# Reading a nanobody interface on a DUF2237 domain, substitution by substitution

The most distinctive feature of this site is a phenylalanine that the target holds out on a loop near its N terminus, with small and greasy neighbours on either side. A binder that settles here has to deal with that ring, and also with the mixed polar and hydrophobic helix beside it.

The target is a DUF2237 domain-containing protein from Ustilaginaceae, and the sequence shown may be one domain of it. The binder is a nanobody, numbered sequentially along the chain. The structures are computed, not measured, and every effect on binding is likewise read from a structure prediction model's scoring of the interface.

Target sequence: MDRPLNVFGRPLAQCGTNPITGFYRDGYCNTGPADGGSHTVAAVVSQKWLDYSASKGNDLRPMLSEGCSWCLCVSRWKQSLDAYKRGELAKDGVPKIKLQATHQRALDMVSIDDLKAFALDDASNTPNSASQDPANGGPIR

Starting design: QVQLQESGGGLVQPGGSLRLSCAASGSISRFPMVGWYRQPPGKQREWVATITRDGTTDYADSVKGRFAISRDNAKNTVYLQMNDLKPEDTAVYYCNAARSYLPSWGQGTQVTVSS

Predicted starting complex, target first:
């Protein structure tokens, strides 16, 4: 009822705490009226994506490294998906997705099938599979 | 935002069927995800089923194979077909239409499965 919902309509799982992420810096890809960017995509970033996104004006390299979990602005994740579809970015340059930790608001802009194509977790059998954070943390921005 | 109104609840014997409807006051085709939830007596609201805008469905294990969710965008209506009903299915059933940060909830319809 009052819990934020993920892309499956189930309770939103934690994205990561090392580094601590989320619009509210509570480790969840939650959102609200102040979150104009919709930081709802729970992703594991790659160095390739960090470099690509920096080239597009979104330089997170001072804070993040390969394997960090981060709540991405949905348009930035979509930007990398679109670049991949145009042949301008390799598939491993699109951040992999923690579906259980991705807020349902992401579906306003991207489809569940697009998210599933880069998923680290399975929607159908494992409601809380996305709890482990594999990344080394940096300062929170 | 869209107003949602559930209907079709009632008293039914175990093994029976009901079809719930959720009428929306506006277009549901703009909602990427719609679903059904239920609140059993004295328990928290729990997820039952969802259907995405592209037609992908998902179900809680406790209802899989017995319940079917569908949406009719032309009628702005979401359905839950409930078959082989059991006493543990007794609950207030709510529909939800999720878009942005402001999800819309219906007022609920009571389903009672009792011998």
């Amino acid at each position: 009822m009052d819990r934020p919902l993920n892309v499956f309509g189930r309770p939103l799982a934690q994205c990561g705490t090392n580094p601590i992420t989320g619009f509210y810096r509570d480790g969840y890809c939650n959102t609200g009226p102040a979150d104009g960017g919709s930081h709802t995509v729970a992703a594991v970033v790659s160095q390739k994506w960090l470099d690509y996104s920096a080239s597009k004006g979104n330089d997170l390299r001072p804070m993040l490294s390969e394997g960090c979990s981060w709540c991405l602005c949905v348009s930035r994740w979509k930007q990398s998906l679109d670049a991949y579809k145009r042949g301008e970015l390799a598939k491993d340059g699109v951040p992999k997705i923690k579906l259980q930790a991705t807020h349902q608001r992401a579906l306003d802009m991207v489809s569940i099938d697009d998210l599933k194509a880069f998923a680290l977790d399975d929607a159908s059998n494992t409601p809380n599979s996305a709890s482990q954070d594999p990344a080394n943390g940096g300062p929170i921005r | 935002q869209v107003q949602l109104q559930e209907s079709g609840g009632g008293l039914v014997q175990p093994g029976g069927s009901l079809r719930l409807s959720c009428a929306a006051s506006g277009s549901i085709s703009r909602f990427p995800m719609v679903g059904w939830y239920r609140q059993p007596p004295g328990k928290q609201r729990e997820w039952v089923a969802t259907i995405t805008r592209d037609g992908t469905t998902d179900y809680a294990d406790s209802v899989k194979g017995r319940f079917a969710i569908s949406r009719d965008n032309a009628k702005n209506t979401v359905y839950l077909q409930m078959n082989d009903l059991k006493p543990e299915d007794t609950a207030v059933y709510y529909c939800n239409a999720a878009r942005s940060y402001l999800p819309s909830w219906g007022q609920g319809t009571q389903v009672t499965v009792s011998s």

The phenylalanine is target Phe8, flanked by Val7 and Gly9. The neighbouring helix offers Gln104, Leu107 and Asp108, a second helical stretch carries Ile112 and Asp113, and a separate loop presents Thr31, Gly32 and Pro33. In the starting model, binder Met33 in CDR1 lies against Phe8, Gly9, Gln104 and Leu107. In CDR2, Thr50 hydrogen-bonds to the backbone of Phe8, and Asp58 forms a salt bridge with Arg10. In CDR3, Tyr101 rests on Gly32, Pro33 and Arg105.

## p.Pro32Ala with p.Ser100His

Binder Pro32, in CDR1, sits against target Leu107. Ser100, in CDR3, uses its backbone to hydrogen-bond with Gln104 and Asp108. Together the two substitutions are predicted to weaken binding, and the starting design stays the best so far. The model places this variant without confidence, so its new contacts cannot be read. Histidine is much larger than serine and may crowd the spot, but the alanine could also contribute.

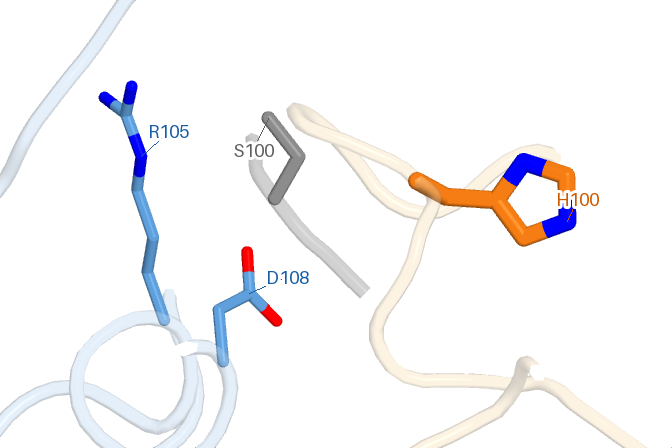
Binder p.Ser100His near target Arg105 and Asp108, with the variant laid onto the earlier design's pose; the old side chain is gray, the new one orange and the target's residues blue. Each close-up shows one of several predicted models, with close polar atoms joined by dashes; the text follows the consensus of the predictions, so the two can differ.

## p.Ser100Gly

The same CDR3 position now loses its side chain altogether. The design is a better predicted binder than the starting one and becomes the best so far. Gly100 keeps the backbone hydrogen bonds to target Gln104 and Asp108, so the listed contacts do not explain the gain. They do show that the serine side chain is not needed for them.

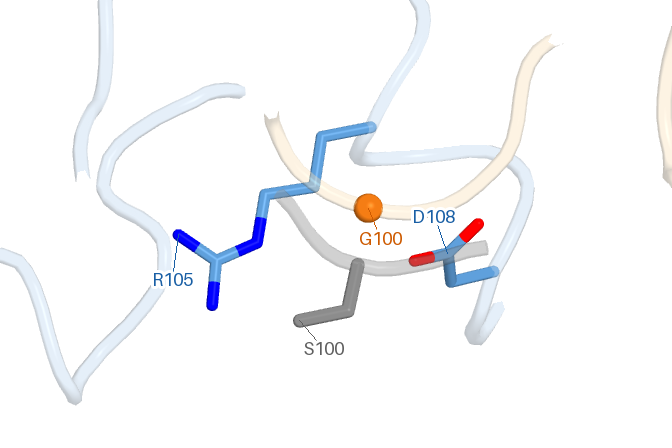
Binder p.Ser100Gly near target Arg105 and Asp108.

## p.Tyr101Glu

Next to that glycine, Tyr101 lies across target Thr31, Gly32 and Pro33. Replacing it with glutamate is predicted to be severely damaging, and the design is not carried forward. No reliable placement emerges for the variant. A likely reason is that a charged, non-aromatic side chain is a poor substitute for a broad ring on this glycine-proline surface.

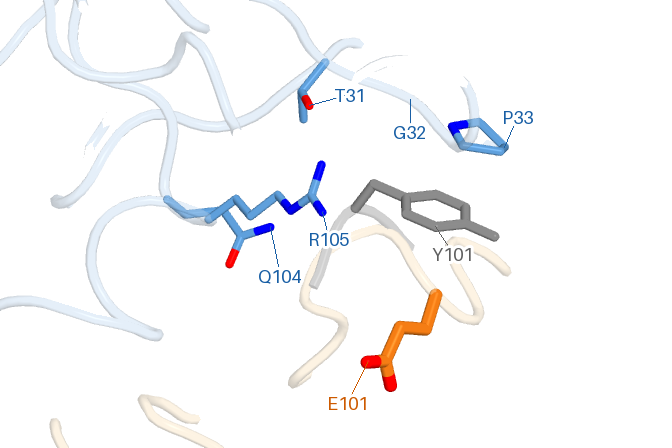
Binder p.Tyr101Glu near target Thr31, Gly32, Pro33, Gln104 and Arg105, with the variant laid onto the earlier design's pose.

## p.Leu102Arg with p.Pro103Val

Further along CDR3, neither Leu102 nor Pro103 has a steady contact with the target. Changing both sends computed binding up by a large margin, and this design becomes the best so far. Val103 now sits against target Leu5, while Arg102 only grazes Gln104. Elsewhere, Met33 gains contact with Leu5 and Val7, and Thr50 with Phe8. The hydrophobic match between Val103 and Leu5 probably helps, although the pair was not separated.

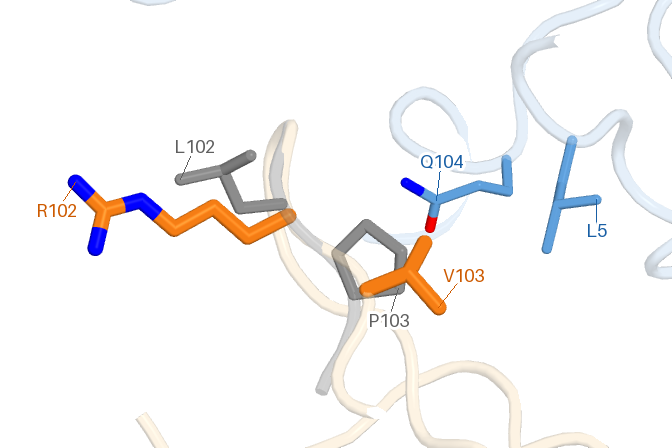
Binder p.Pro103Val and p.Leu102Arg near target Leu5 and Gln104.

## p.Arg99Gly with p.Tyr101Phe

Arg99, in CDR3, lightly touches target Gln104 and Asp108, and Tyr101 still covers Thr31, Gly32 and Pro33. With both substituted, the design is a far poorer predicted binder, and it is set aside. Phe101 keeps Gly32 and Pro33 but loses Thr31, and Gly99 still brushes its two neighbours. The loss of arginine's positive charge near Asp108 may matter, as may the loss of tyrosine's hydroxyl; the pair does not say which.

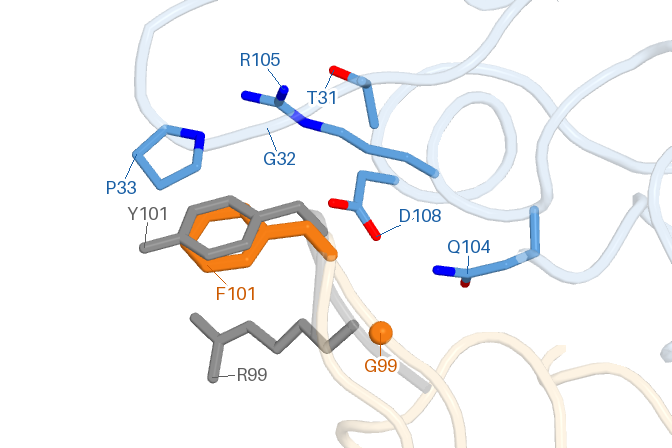
Binder p.Tyr101Phe and p.Arg99Gly near target Thr31, Gly32, Pro33, Gln104, Arg105 and Asp108.

## p.Met33Leu with p.Asp58Phe

In the best design so far, Met33 reaches target Leu5, Val7, Gly9, Gln104 and Leu107. Asp58, at the edge of CDR2, no longer holds Arg10 and merely skims Phe8. The double substitution is predicted to be advantageous and is carried forward. Leu33 keeps Val7, Gly9 and Gln104, a smaller set than before, whereas Phe58 rests on Phe8, Ile112 and Ala123. Exchanging a charge for an aromatic ring on this hydrophobic patch is the likelier source of the gain, though no variant isolates it.

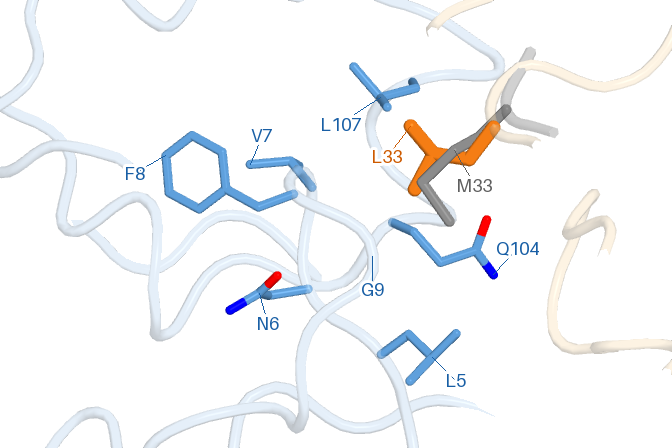
Binder p.Met33Leu near target Leu5, Asn6, Val7, Phe8, Gly9, Gln104 and Leu107.

## p.Leu33Arg with p.Phe58Ile

Both of those positions change again, Leu33 from its place by Val7, Gly9 and Gln104, and Phe58 from its place on Phe8, Ile112 and Ala123. Computed binding goes down sharply, and the best design so far is unchanged. Arg33 hydrogen-bonds to Gln104 and touches Gly9 but gives up Val7; Ile58 keeps only Phe8. Even a new hydrogen bond from Thr56 to Asp113 does not compensate. Placing a charge in a largely nonpolar spot is a plausible cost, alongside the smaller side chain at 58.

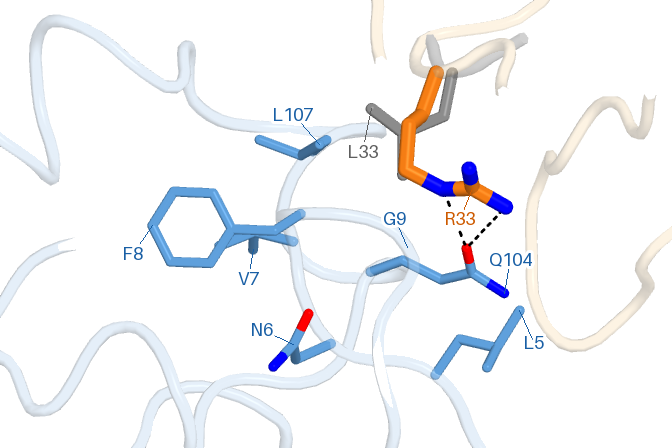
Binder p.Leu33Arg near target Leu5, Asn6, Val7, Phe8, Gly9, Gln104 and Leu107.

## p.Pro32Ser with p.Asp54Glu

Pro32 sits on target Leu107, while CDR2 residue Asp54 lies close to Asp113, a pairing of like charges. This double change is predicted to be tolerated, with binding about level, and the earlier design is kept. Ser32 stays on Leu107 and adds a hydrogen bond to Gln104; Glu54 just reaches Ser111 and Ile112. Tyr37 loses its packing on Gly9, which may offset the gain.

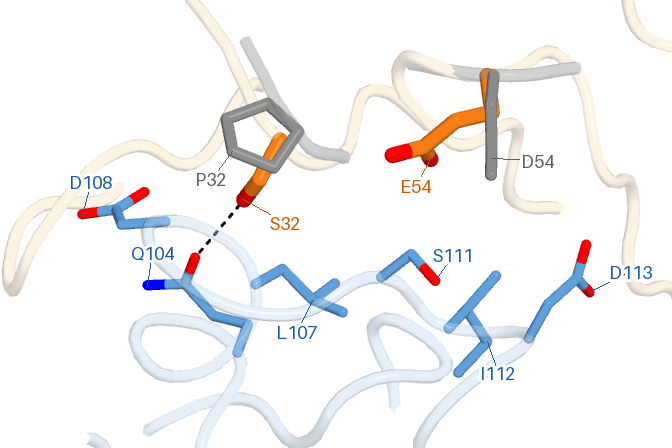
Binder p.Pro32Ser and p.Asp54Glu near target Gln104, Leu107, Asp108, Ser111, Ile112 and Asp113.

## p.Leu33Pro

Here Leu33, with its contacts to target Val7, Gly9 and Gln104, is replaced alone. The substitution is predicted to be highly damaging and is not kept. The nanobody takes up a different pose, in which Pro33 lies against Met1, Tyr24 and Asp26. The contacts show that the original arrangement is lost, but not why.

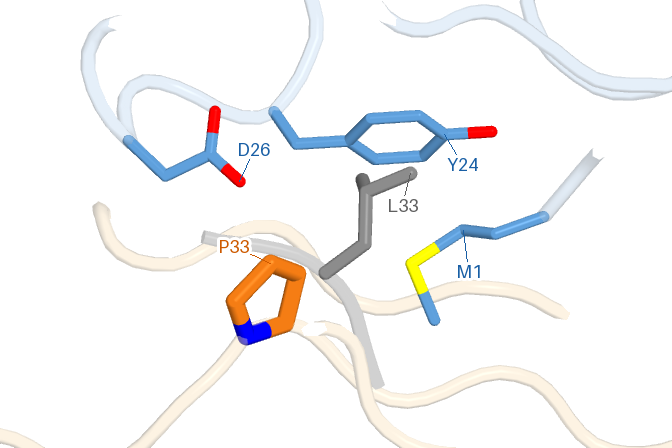
Binder p.Leu33Pro near target Met1, Tyr24 and Asp26, with the old binder laid onto the new pose.

## p.Asp54Tyr with p.Arg99Pro

Asp54 is again the residue near target Asp113, and Arg99 the one skimming Gln104 and Asp108. Changing both is predicted to weaken binding greatly, so the best design so far stands. Neither new side chain finds a steady contact. Thr52 also leaves Ile112, Arg53 loses its hydrogen bond to the backbone of Leu107, and Gly100 loses the one to Asp108. Removing the arginine's charge may contribute, but the damage is spread over two loops.

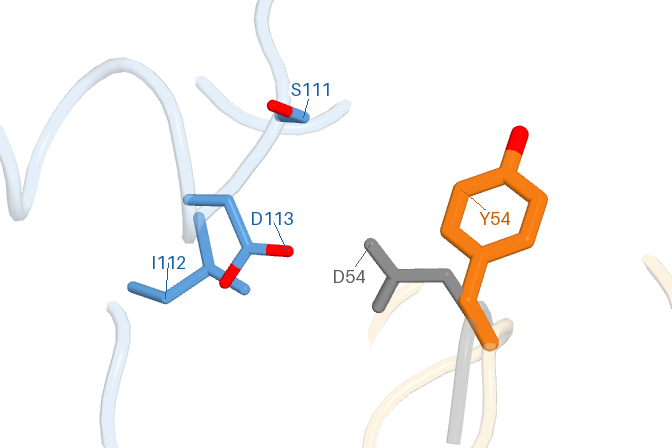
Binder p.Asp54Tyr near target Ser111, Ile112 and Asp113.

## p.Arg99His with p.Tyr101Ala

Arg99 and Tyr101 change together once more, from light contact with target Gln104 and Asp108 and from the Thr31-Gly32-Pro33 surface. The result is a poorer predicted binder, which goes no further. His99 keeps its light touch, but Ala101 reaches only Gly32. The shrunken side chain at 101 is a reasonable suspect.

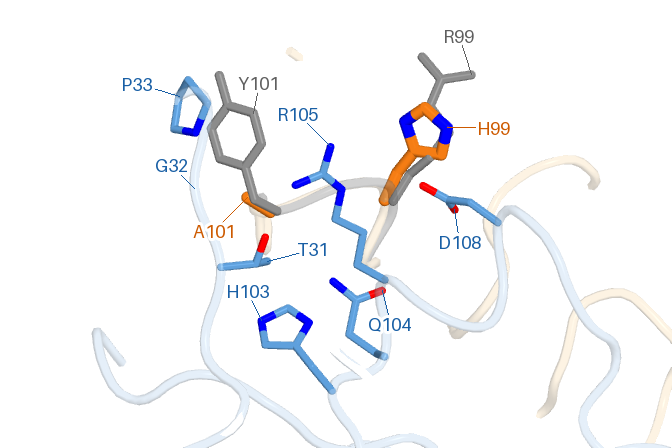
Binder p.Tyr101Ala and p.Arg99His near target Thr31, Gly32, Pro33, His103, Gln104, Arg105 and Asp108.

## p.Thr57Ile with p.Arg99Lys

Thr57, in CDR2, has no steady contact with the target, and Arg99 has only its slight ones. Computed binding barely moves, and the existing best is retained. Ile57 remains without a contact, and Lys99 grazes Gln104 and Asp108 as arginine did. Lysine's preserved positive charge may be why the exchange is accepted. Arg45 and Trp105 also pick up Met1, with no visible benefit.

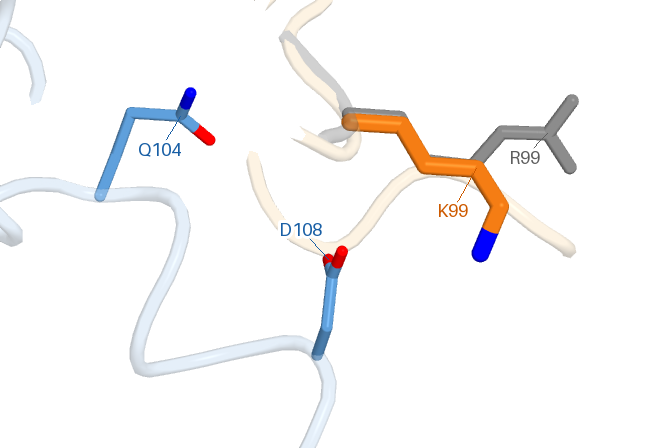
Binder p.Arg99Lys near target Gln104 and Asp108.

## p.Phe58Leu with p.Gly100Leu

Phe58 covers target Phe8, Ile112 and Ala123, and Gly100 makes its backbone hydrogen bonds to Gln104 and Asp108. Substituting leucine at both is predicted to be damaging, and the design is dropped. Leu58 holds on to Phe8 alone, while Leu100 keeps both backbone bonds. The loss of the aromatic ring's reach may explain the drop, though added bulk at 100 could share in it.

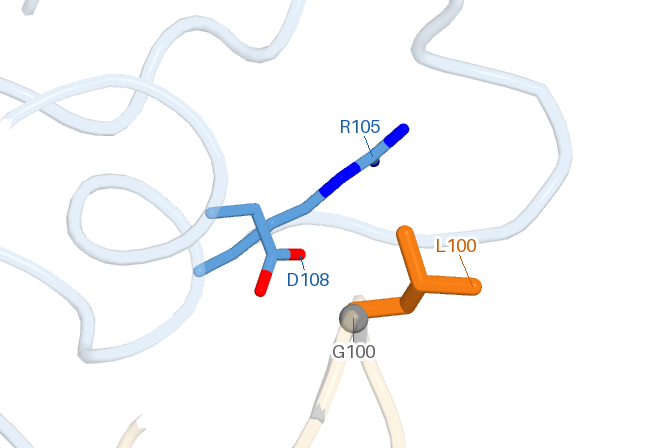
Binder p.Gly100Leu near target Arg105 and Asp108.

## p.Phe58Thr with p.Tyr101Asp

This design alters two aromatic residues at once: Phe58 on target Phe8, Ile112 and Ala123, and Tyr101 on Thr31, Gly32 and Pro33. It is predicted to bind less well than the best design so far, which remains in place. Thr58 only skims Phe8 and Ala123, Asp101 retains Gly32 and Pro33, and Leu33 loses Gln104. Two rings give way to small polar or charged groups, a likely but undivided cause.

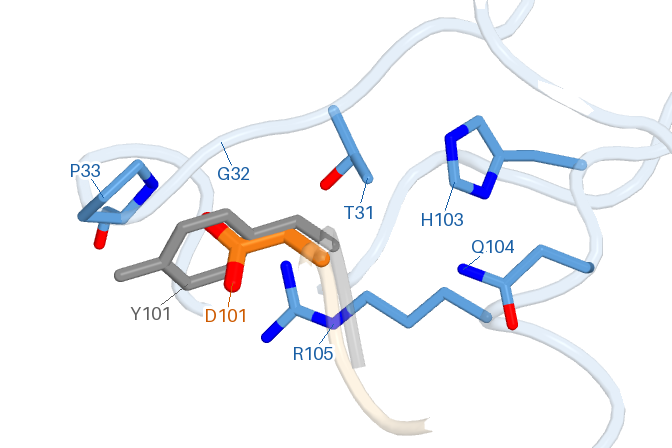
Binder p.Tyr101Asp near target Thr31, Gly32, Pro33, His103, Gln104 and Arg105.

## p.Thr50Val with p.Phe58Ala

Thr50 hydrogen-bonds to the backbone of target Phe8 and also packs against that residue; Phe58 covers Phe8, Ile112 and Ala123. Changing the two is predicted to weaken binding, and neither is adopted. Val50 stays against Phe8 without the hydrogen bond, which its nonpolar side chain cannot make. Ala58 hardly reaches Ala123. Leu33 gains Phe8, evidently too little to make up for both losses.

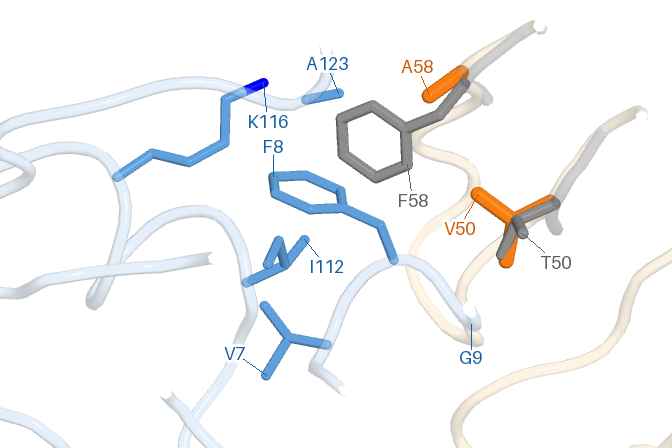
Binder p.Phe58Ala and p.Thr50Val near target Val7, Phe8, Gly9, Ile112, Lys116 and Ala123.

## p.Asp54Ile with p.Arg102Val

Asp54 faces the like charge of target Asp113, and Arg102 just touches Gln104. With both made hydrophobic, computed binding falls, and the best design so far carries on unchanged. Ile54 does gain Ile112, and Val102 still grazes Gln104, but Arg53 loses its hydrogen bond to the backbone of Leu107. That lost bond may outweigh the new contact.

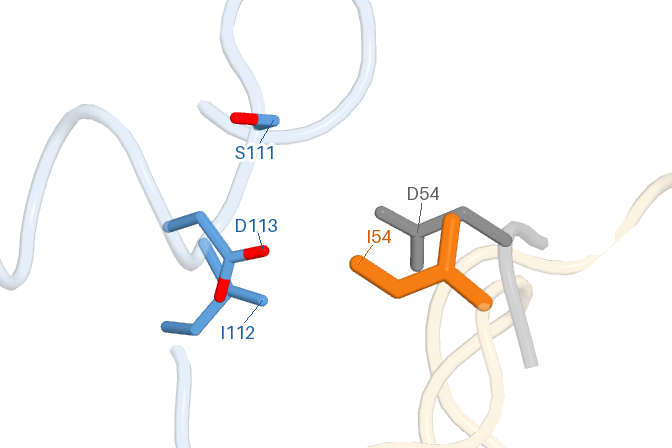
Binder p.Asp54Ile near target Ser111, Ile112 and Asp113.

## p.Arg99Gly with p.Tyr101Val

Arg99 and Tyr101 are both replaced again, giving up the light contact with target Gln104 and Asp108 and the cover over Thr31, Gly32 and Pro33. The prediction is a steep loss of binding, and the design is rejected. Its placement is too uncertain to read contacts from. Losing a positive charge and an aromatic ring together is a plausible cause.

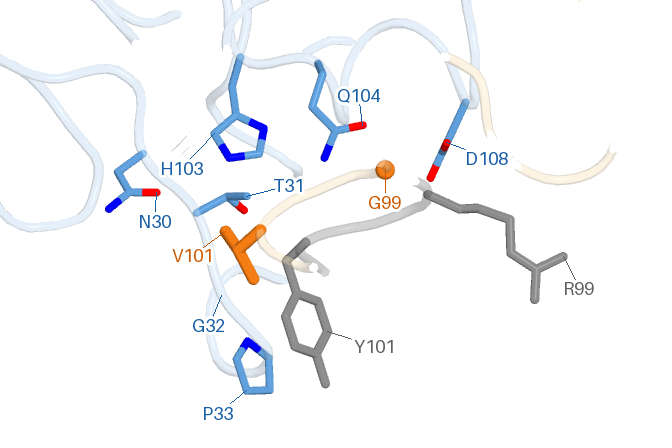
Binder p.Tyr101Val and p.Arg99Gly near target Asn30, Thr31, Gly32, Pro33, His103, Gln104 and Asp108, with the variant laid onto the earlier design's pose.

## p.Phe58Leu with p.Gly100Lys

Phe58 again leaves its place on target Phe8, Ile112 and Ala123, this time as Gly100, bonded through its backbone to Gln104 and Asp108, becomes lysine. This is a poorer predicted binder and is not carried forward. Leu58 touches only Phe8, and Lys100 preserves the backbone bonds. As with the leucine pair, the narrower contact at 58 is a likely factor, and the larger side chain at 100 a possible one.

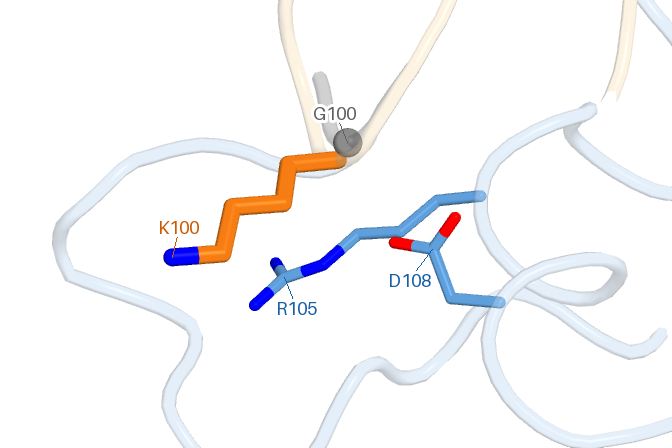
Binder p.Gly100Lys near target Arg105 and Asp108.

## The overall best design

The best design overall is the one that adds p.Met33Leu and p.Asp58Phe to p.Ser100Gly, p.Leu102Arg and p.Pro103Val. It is predicted to bind far better than the starting design, and its modelled interface is confident.

Final design: QVQLQESGGGLVQPGGSLRLSCAASGSISRFPLVGWYRQPPGKQREWVATITRDGTTFYADSVKGRFAISRDNAKNTVYLQMNDLKPEDTAVYYCNAARGYRVSWGQGTQVTVSS

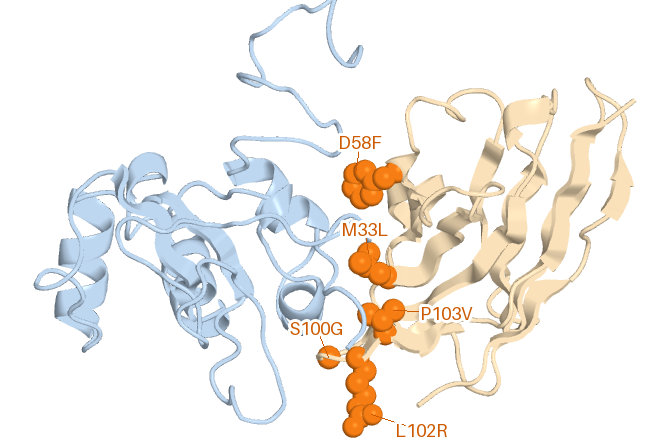
The whole final complex, with the target in pale blue, the binder in pale orange and the side chains that differ from the start as orange spheres.

## What this target wants from a binder

The predictions favor an aromatic residue at binder position 58, over target Phe8, Ile112 and Ala123. Every smaller replacement for Phe58 loses Ile112 and comes with weaker computed binding, though always alongside a second change. They also favor tyrosine at 101 over Thr31, Gly32 and Pro33. Glutamate fails there on its own, and the other replacements fail in pairs.

Position 33 suits a medium-sized hydrophobic residue: proline alone is predicted to be very damaging, and arginine fares badly in combination. At 100, glycine is favored over serine, and larger side chains appear only in weaker designs, even when the backbone hydrogen bonds survive. Valine at 103 gives Leu5 a hydrophobic partner, but its benefit is not separated from that of Arg102.

A positive charge at 99 seems worth keeping, since lysine is tolerated while glycine, proline and histidine appear only in losing pairs. Thr50 is best left able to hydrogen-bond to the backbone of Phe8. Asp54 looks like an easy target because it sits near Asp113, yet neither tyrosine nor isoleucine there accompanies a gain, and both designs lose the Arg53 hydrogen bond. What to avoid, then, is charge or lost bulk on the hydrophobic patches, and the assumption that one new contact will pay for a disturbed loop.